Biochemist: The target is a bacterial diphthine--ammonia ligase, possibly just one domain of it.

Its sequence is: MITKVIFNWSSGKDSALALYKILQDPSIEITALLTSVSQQYQRISMHGVRTELLEAQAKSLGLPLHKMEIPEMPTMEMYEQIMQHTLQDFKEKGVTHSVFGDIFLEDLRQYRENKLAVMGFKGLFPLWKRDTKELIQEFLDLGFKTIVTCVNERHLDKSFVGRIIDAQFMADLPEGVDVCGENGEFHTFTFDGPLFSKPIEFEKGEIVYRKYERPKEKTSNTACDTDDTAFDYGFWYCDLLPVN

The starting design, a 94-residue minibinder, is: GLQALFLDLLEVLDSGDLTPQEAYDEMMDAYDDHKANNDVSQDEKPFMDALMNKFKKIVDDPDLTDDEAIDKLQKANNVFMNEYMADSAMKYAN

The predicted pose of the binder on its target:
């Protein structure tokens, strides 16, 4: 029996390793990689990776890519409607499972499984409960190469963004930071390794800071709206530029 | 949307002077306030309920020190905020 799946593809290392493991199972057929992208900015959310590089990854992997185009400032209702429509289309093609690269967050997994069950889908979690130190070492030993595109400023300083993950990167990580970034400490773009027919070419661009700011309209006339440092939740991004 | 709520939860967790139970109680109050103000949609409620369940499990874990519990609460909040951004709030990644 062949199980048809969609694969939630983030462009990062966890997705790449999970994909490697799924492809070792001859009972599974990947119908498409699935990635949410900003319609306006043509970038993968939170990762900041340009759609052109995402498309280059899919081409090098030799897998179909379904881009879910998300409009500017989506509500969760809008996102859920787009996802439900997408899942219904794949269900009509015989898809029954959705694959995720999540490792250990049980309540998030349960949330995803509950949402999938409404549509008659089941989740697959190839990396579930694996030791993240073992996973990152396996990733590197397999020959994958990945660059840090985003760091959460609460966990990692600016100097970590734009680095290749190697032994020195892991040695430099502060205590308490997960080596796979599973607590949201950083995100990556995987550009080479097994499964890739050729490396993805890119150049490093600008390093920029982005943060969530409190909506000022809701607290109109606030006297203390300049206390940014107490409430900042921000990220450093290293842009990656496609090359011809 | 959930952006203001997540920032409110982070502010509670960053205060540095609350026990895990006190932090949980304040985070639940913040969630209840946002629900009362119609700032949490029906589609957003199961997502936030999952986060609050995670918080409760952390606070109730007798094997954690207060510092370990606060660290885990902060990490859980960050992960759920990142997931929300990946699924529905992409306006800050460009």
């Amino acid at each position: 029996m062949i199980t048809k799946v969609i694969f939630n593809w983030s462009s990062g290392k966890d997705s790449a390793l999970a994909l490697y493991k799924i492809l070792q199972d001859p009972s599974i057929e990947i119908t498409a990689l699935l990635t949410s992208v900003s319609q306006q900015y043509q970038r993968i959310s939170m990762h900041g990776v340009r759609t052109e590089l995402l498309e280059a990854q899919a081409k090098s992997l030799g897998l179909p890519l379904h881009k879910m185009e998300i409009p500017e400032m989506p509500t969760m209702e809008m996102y859920e409607q787009i996802m439900q429509h997408t899942l219904q289309d794949f269900k009509e093609k015989g898809v029954t499972h959705s694959v995720f690269g999540d490792i250990f967050l049980e309540d998030l997994r349960q949330y995803r499984e509950n949402k999938l069950a409404v549509m008659g889908f089941k989740g697959l979690f190839p990396l579930w409960k694996r030791d993240t130190k073992e996973l990152i070492q396996e990733f590197l030993d397999l020959g994958f190469k990945t660059i840090v595109t985003c760091v959460n400023e609460r966990h990692l300083d600016k100097s970590f963004v734009g680095r290749i993950i190697d032994a020195q990167f892991m040695a430099d990580l502060p205590e308490g930071v997960d080596v796979c970034g599973e607590n949201g400490e950083f995100h990556t773009f995987t550009f080479d390794g097994p499964l890739f027919s050729k490396p993805i070419e890119f150049e490093k661009g600008e390093i920029v800071y982005r943060k969530y700011e409190r909506p000022k309209e809701k607290t109109s006339n606030t006297a203390c709206d300049t206390d940014d440092t107490a409430f900042d939740y921000g990220f450093w991004y290293c842009d990656l530029l496609p090359v011809n | 949307g959930l952006q203001a709520l997540f920032l409110d939860l982070l502010e509670v967790l960053d205060s540095g002077d609350l026990t895990p139970q006190e932090a949980y109680d304040e985070m639940m109050d913040a969630y209840d306030d946002h629900k009362a103000n119609n700032d949490v949609s029906q589609d957003e409620k199961p997502f936030m309920d999952a986060l609050m369940n995670k918080f409760k499990k952390i606070v109730d874990d007798p094997d954690l020190t207060d510092d370990e519990a606060i660290d885990k609460l902060q990490k859980a909040n960050n992960v759920f905020m990142n997931e929300y951004m990946a699924d529905s709030a992409m306006k800050y990644a460009n």

What does the site look like?

Structural biologist: The target offers a helical face carrying Met76, Tyr79, Asp107, Leu108 and Tyr111, along with loops carrying Arg154, Tyr212, Arg214 and Tyr233. The binder meets them with its first, third and fourth helices. Every structure and binding effect we discuss is computed, not measured.

Biochemist: What does Asp87Phe do in the binder's fourth helix?

Structural biologist: Predicted binding is greatly reduced. Asp87 rests against the target's Tyr79, but with phenylalanine the binder cannot be placed reliably. A rigid aromatic ring may fit this spot poorly. The starting design remains the reference, our best so far.

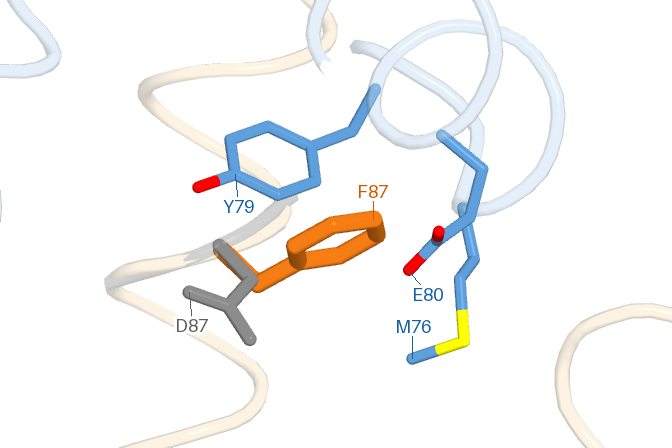
Asp87Phe on the earlier pose, with the old side chain gray, the new one orange, and target Met76, Tyr79 and Glu80 blue. Each close-up shows one of several predicted models, with close polar atoms joined by dashes; the description keeps to bonds found in a majority of the models.

Biochemist: How about Asn53Tyr, in the third helix?

Structural biologist: This candidate scores far below the reference. Asn53 only grazes the target's Asp107, and the tyrosine version has no dependable pose. Such a marginal contact does not explain the loss.

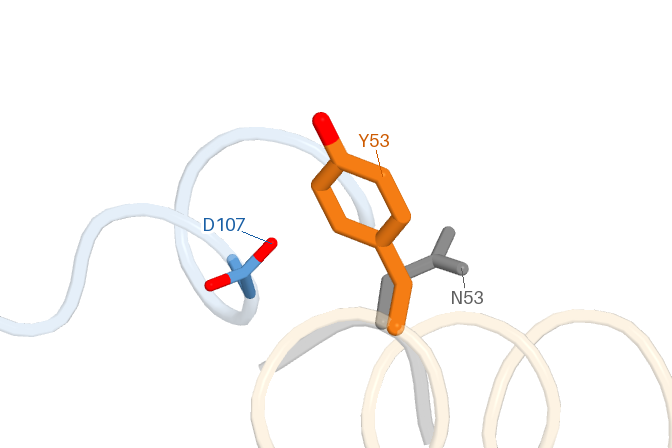
Asn53Tyr laid onto the earlier pose, with target Asp107.

Biochemist: And Phe47Gln, in the same helix?

Structural biologist: It is expected to be a much weaker binder. Phe47 lies against the target's Met76 and Tyr111, and with glutamine no convincing complex emerges. A polar amide is probably a poor substitute for a ring covering those largely nonpolar side chains.

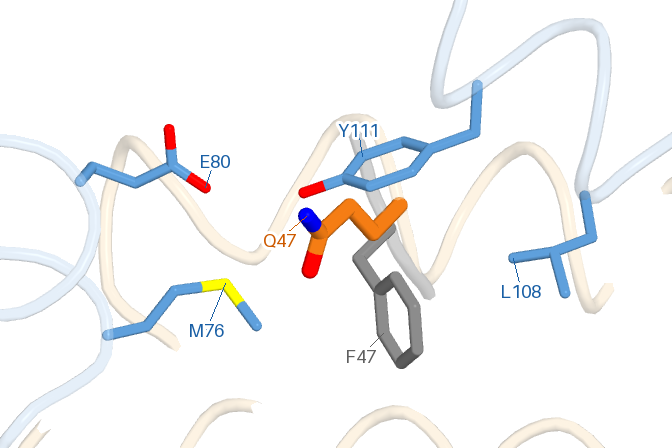
Phe47Gln on the earlier pose, with target Met76, Glu80, Leu108 and Tyr111.

Biochemist: What happens with Asp87Met?

Structural biologist: The modelled interface improves greatly, and this becomes the reference. Where aspartate meets only the target's Tyr79, methionine reaches Met76 too. It probably spares the cost of burying a charge, and its flexible chain may settle where phenylalanine's ring cannot.

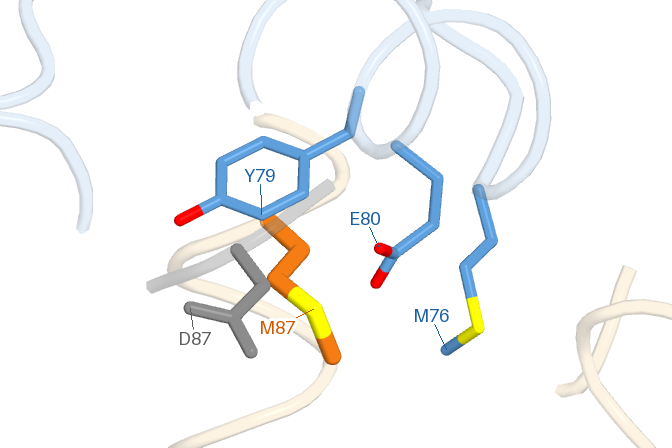
Asp87Met with target Met76, Tyr79 and Glu80.

Biochemist: What about Ser41Lys, Asn53His and Asn82Ile together?

Structural biologist: Predicted binding is much weaker, so none is kept. In a binder loop, Lys41 loses serine's hydrogen bond to the target's Glu77, while His53 gains one to target Asp107. On the fourth helix, Ile82 keeps asparagine's contact with the target's Met46 and adds Gly184 and Phe235. Added contacts do not guarantee improvement, and no single change can be blamed.

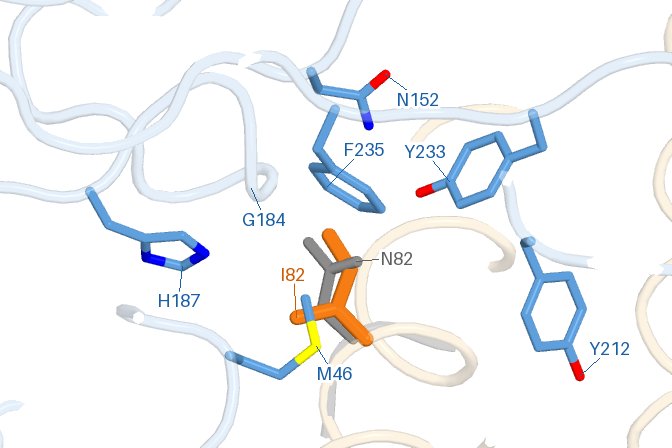
Asn82Ile with target residues including Met46, Gly184 and Phe235.

Biochemist: How does Asn78Val fare in the fourth helix?

Structural biologist: It scores below the reference. Asn78 only brushes the target's Asn152, His155 and Asn183, whereas valine leans on Tyr233. Elsewhere, binder Asp43 gains a salt bridge to target Lys115, but binder Leu7 loses its backbone hydrogen bond to target Arg214. Valine branches close to the backbone, which may suit this helix poorly.

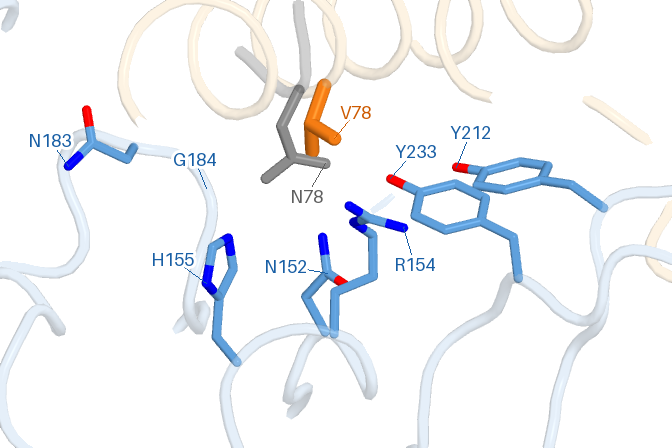
Asn78Val with target residues including Asn152, His155, Asn183 and Tyr233.

Biochemist: And Lys54Gln, in the third helix?

Structural biologist: Predicted binding is improved, making this the new reference. Lysine simply lies against the target's Asp107. Glutamine keeps that contact, reaches target Leu105 and hydrogen-bonds to the backbone of Glu106 and Asp107. A neutral amide, able to donate and accept hydrogen bonds, seems to suit this stretch of backbone, although some contacts elsewhere are lost, including binder Phe80's with target Asp107.

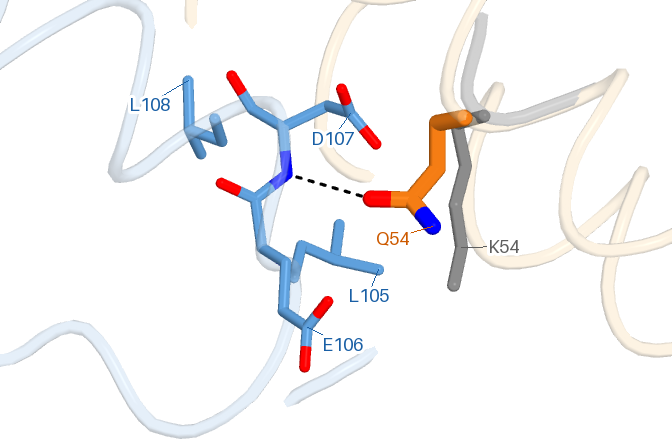
Lys54Gln with target Leu105, Glu106, Asp107 and Leu108.

Biochemist: What does Asp8Glu do in the first helix?

Structural biologist: Predicted binding is essentially unchanged, so Asp8 stays. Its salt bridge to the target's Arg214 disappears, and the longer glutamate finds no lasting partner. That bridge may be dispensable, or gains elsewhere may offset it, such as a hydrogen bond from binder Asn82 to target Tyr233.

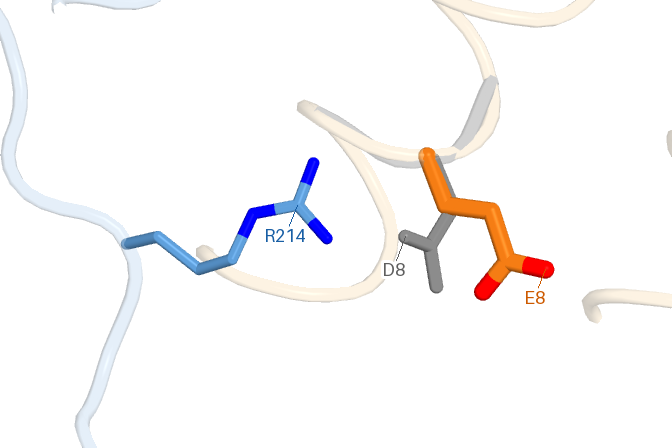
Asp8Glu with target Arg214.

Biochemist: Suppose Ala50His, Ala76Trp and Met81Ile come together?

Structural biologist: The modelled interface deteriorates sharply, and the binder sits differently. On its third helix, position 50 trades the target's Asp107 for Thr75. On its fourth, position 76 leaves target Leu105 for Met76, Tyr79 and Glu80, while Ile81 loses methionine's contacts with target Tyr212 and Tyr233. Bulky rings replacing two alanines may crowd the original arrangement, but the effects cannot be separated.

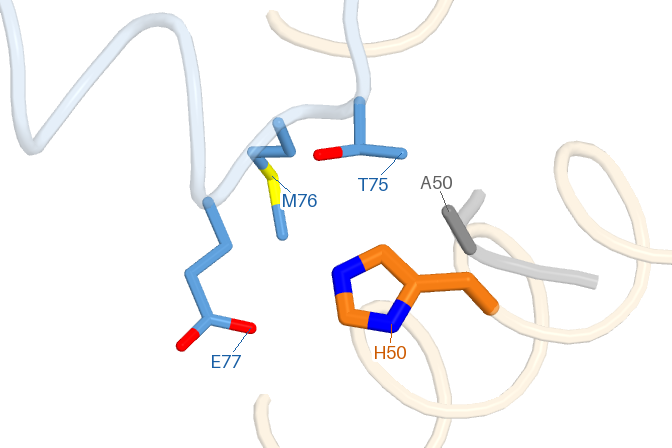
Ala50His with target Thr75, Met76 and Glu77, the old binder laid onto the new pose.

Biochemist: What about Pro46Asp, Ser88Gly and Tyr92Pro?

Structural biologist: This candidate is expected to be a stronger binder, and all three changes enter the reference. In the third helix, Asp46 keeps proline's contact with the target's Tyr111 and adds a salt bridge to Lys115. In the binder's tail, Gly88, like serine, only skims the target around Pro74. Pro92 settles against target Arg210 and Tyr212, where tyrosine merely grazes Arg210 and Tyr237. The charge pair and a reshaped tail could each help, though neither is tested alone.

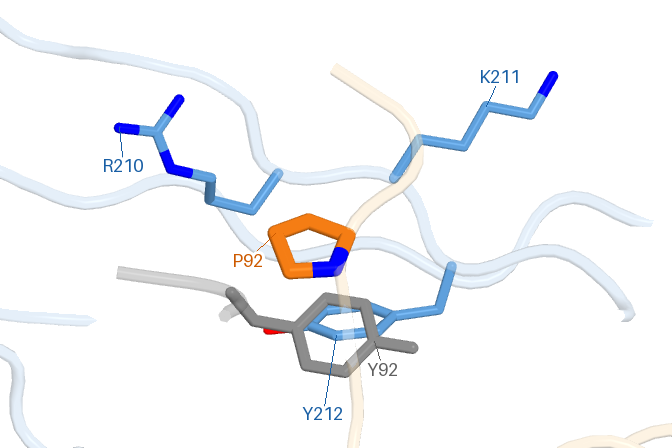
Tyr92Pro with target Arg210, Lys211 and Tyr212, the old binder laid onto the new pose.

Biochemist: How does Asn82Gln compare?

Structural biologist: It scores about level with the reference and is not kept. Glutamine retains the contact with the target's Met46, reaches Gly184 and Phe235, and hydrogen-bonds to His187, Tyr233 and the Gly184 backbone. Binder Glu11 meanwhile loses touch with target Phe231. The new bonds may only repay the cost of stripping water from the amide.

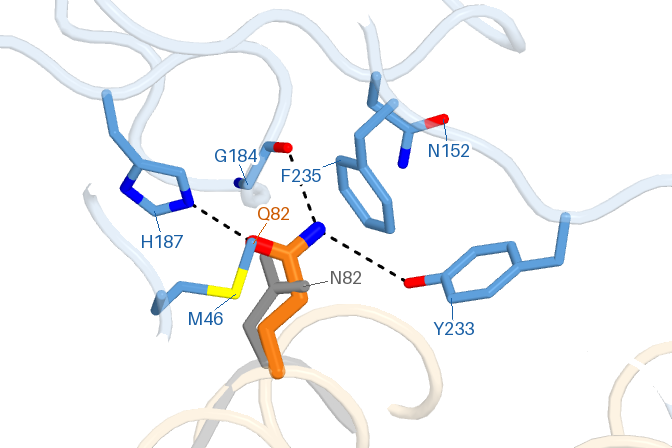
Asn82Gln with target residues including Met46, Gly184, His187, Tyr233 and Phe235.

Biochemist: And Ala93Asn, in the tail?

Structural biologist: Predicted binding stays about the same, so alanine remains. Both residues make a backbone-to-backbone hydrogen bond with the target's Lys211 and touch Glu213. Asparagine adds a hydrogen bond to that glutamate, perhaps worth little when water competes for it.

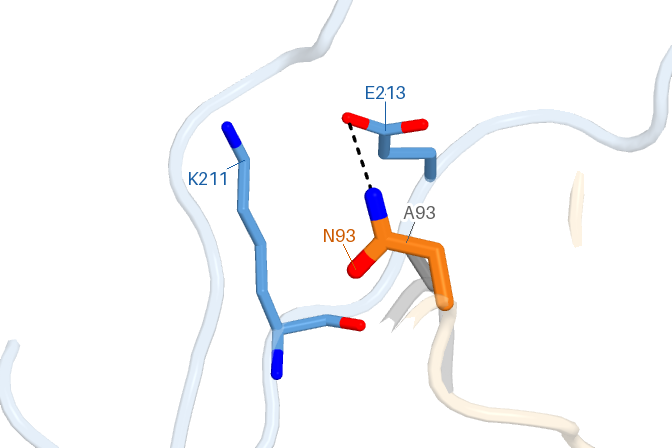
Ala93Asn with target Lys211 and Glu213.

Biochemist: What does Asn78Phe do?

Structural biologist: The modelled interface is neither better nor worse, and the reference stands. Here Asn78 hydrogen-bonds to the target's Asn152 and Tyr233 and to the backbone of Asn183 and Gly184. Phenylalanine instead presses against target Arg154, His155 and Tyr233. Ring packing apparently makes up for the polar network, so the earlier loss with valine is unlikely to reflect hydrophobicity alone.

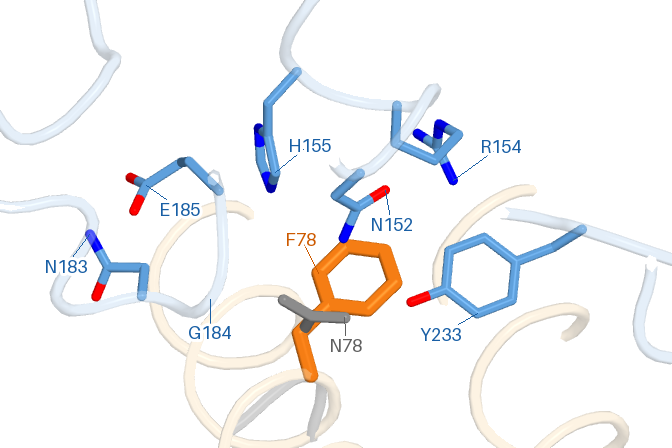
Asn78Phe with target residues including Asn152, Arg154, His155 and Tyr233.

Biochemist: How about Leu10Val, in the first helix?

Structural biologist: Predicted binding hardly moves, and leucine is retained. The shorter valine still touches the target's Phe231 and Tyr233 but no longer reaches Arg154, suggesting that this extra reach matters little.

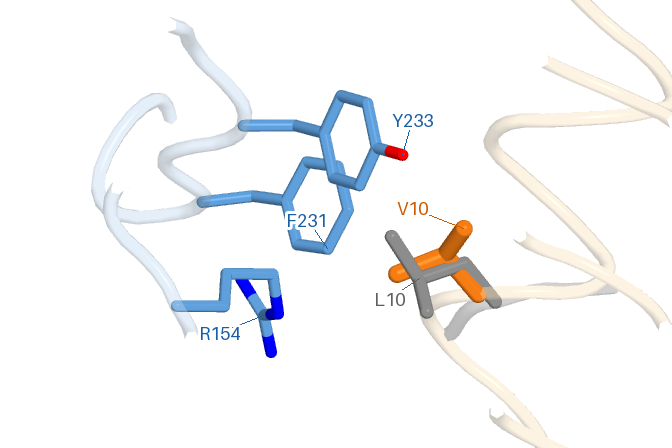
Leu10Val with target Arg154, Phe231 and Tyr233.

Biochemist: And Ala86Asp, in the fourth helix?

Structural biologist: This candidate roughly ties with the reference and does not replace it. Alanine sits just within reach of the target's Ser45 and Met46, and aspartate makes fuller contact with Met46. Its charge gains no salt bridge, which may be why it brings no benefit.

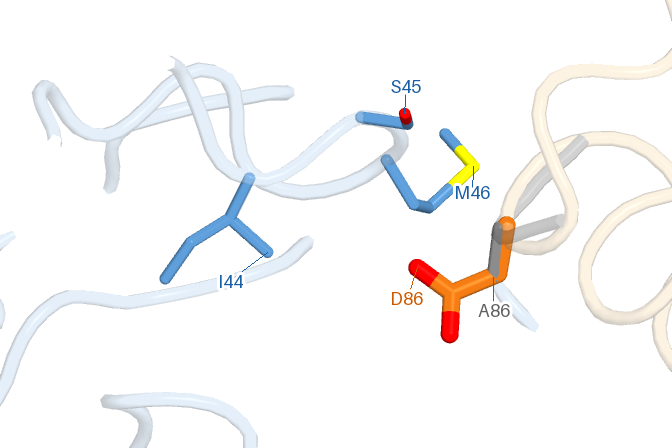
Ala86Asp with target Ile44, Ser45 and Met46.

Biochemist: What comes of Gln3Tyr, Glu11Gly and Ala89Leu together?

Structural biologist: Predicted binding is about unchanged, and none carries forward. In the first helix, Tyr3 keeps glutamine's hydrogen bond to the target's Glu213 backbone and adds contact with Tyr212. Gly11 gives up a salt bridge to target Arg214 and most of the contact with Phe231. In the tail, Leu89 lies against target Pro74, Thr75 and Met76, where alanine only brushes Met73 and Pro74. Gains and losses may cancel.

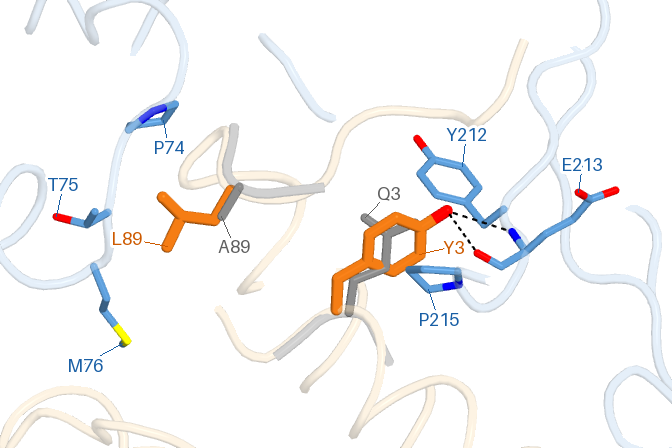
Gln3Tyr and Ala89Leu with target Pro74, Thr75, Met76, Tyr212, Glu213 and Pro215.

Biochemist: What about Tyr84Phe, Gly88Trp and Pro92Trp?

Structural biologist: Predicted binding is weaker, so the reference holds. On the fourth helix, Phe84 touches the target's Met76 as tyrosine does. Trp88 makes firmer contact with target Met73 than glycine, while position 92 leaves target Arg210 and Tyr212 for Tyr41, Arg43, Gly48 and Tyr237. Binder Ala93 also loses its backbone bond to target Lys211. The large rings may displace the tail, though no change is isolated.

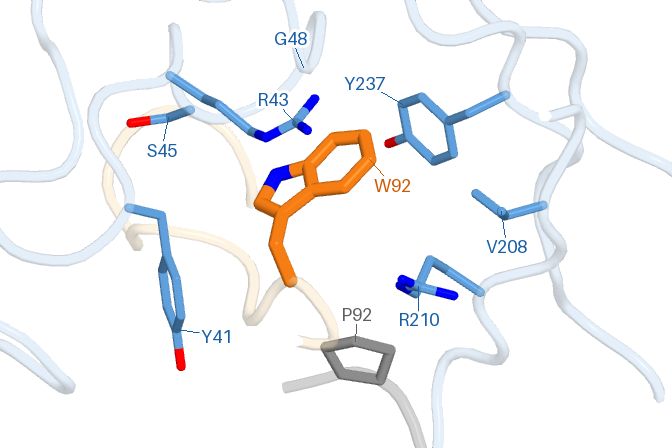
Pro92Trp with target residues including Tyr41, Arg43, Gly48, Arg210 and Tyr237, the old binder laid onto the new pose.

Biochemist: Which candidate comes out best overall?

Structural biologist: The one carrying Pro46Asp, Lys54Gln, Asp87Met, Ser88Gly and Tyr92Pro. Its predicted binding is far stronger than the starting design's, and its interface is modelled with confidence.

Its sequence is: GLQALFLDLLEVLDSGDLTPQEAYDEMMDAYDDHKANNDVSQDEKDFMDALMNQFKKIVDDPDLTDDEAIDKLQKANNVFMNEYMAMGAMKPAN

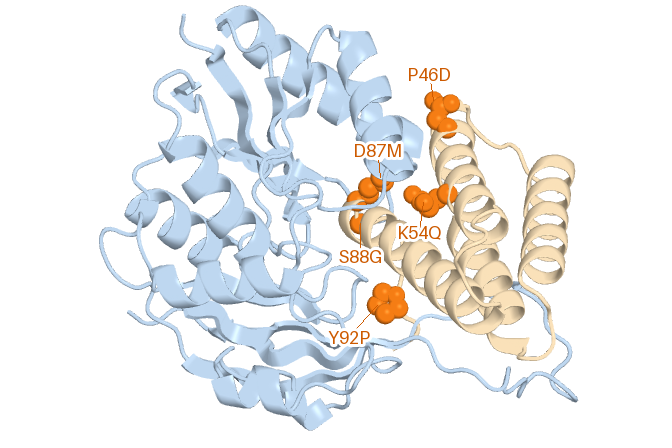
The whole final complex, with the target pale blue, the binder pale orange and the side chains that differ from the start as orange spheres.

Biochemist: So what does this target want from a binder?

Structural biologist: The predictions most clearly favor nonpolar cover for the target's Met76, Tyr79 and Tyr111, supplied by a flexible methionine at binder position 87 and phenylalanine at 47. They also favor glutamine at 54, bonding to the backbone of target Glu106 and Asp107. Binder Asp46, Gly88 and Pro92 are favored as a set, with the acid facing target Lys115 and the tail running along target Arg210 to Tyr212.

In the best model, binder Asp8, Glu11, Asp14 and Glu83 pair with target arginines, and binder Val79, Phe80, Met81 and Met85 add nonpolar contacts. Of these, only Asp8 is varied alone, with little effect. There is also latitude for valine at binder position 10, phenylalanine at 78, glutamine at 82, aspartate at 86 and asparagine at 93, none with a predicted advantage.

The predictions argue against aspartate or phenylalanine at 87, glutamine at 47, tyrosine at 53 and valine at 78. Less certainly, because those changes come in groups, they disfavor bulky rings in place of the binder's small residues at 50, 76, 88 and 92.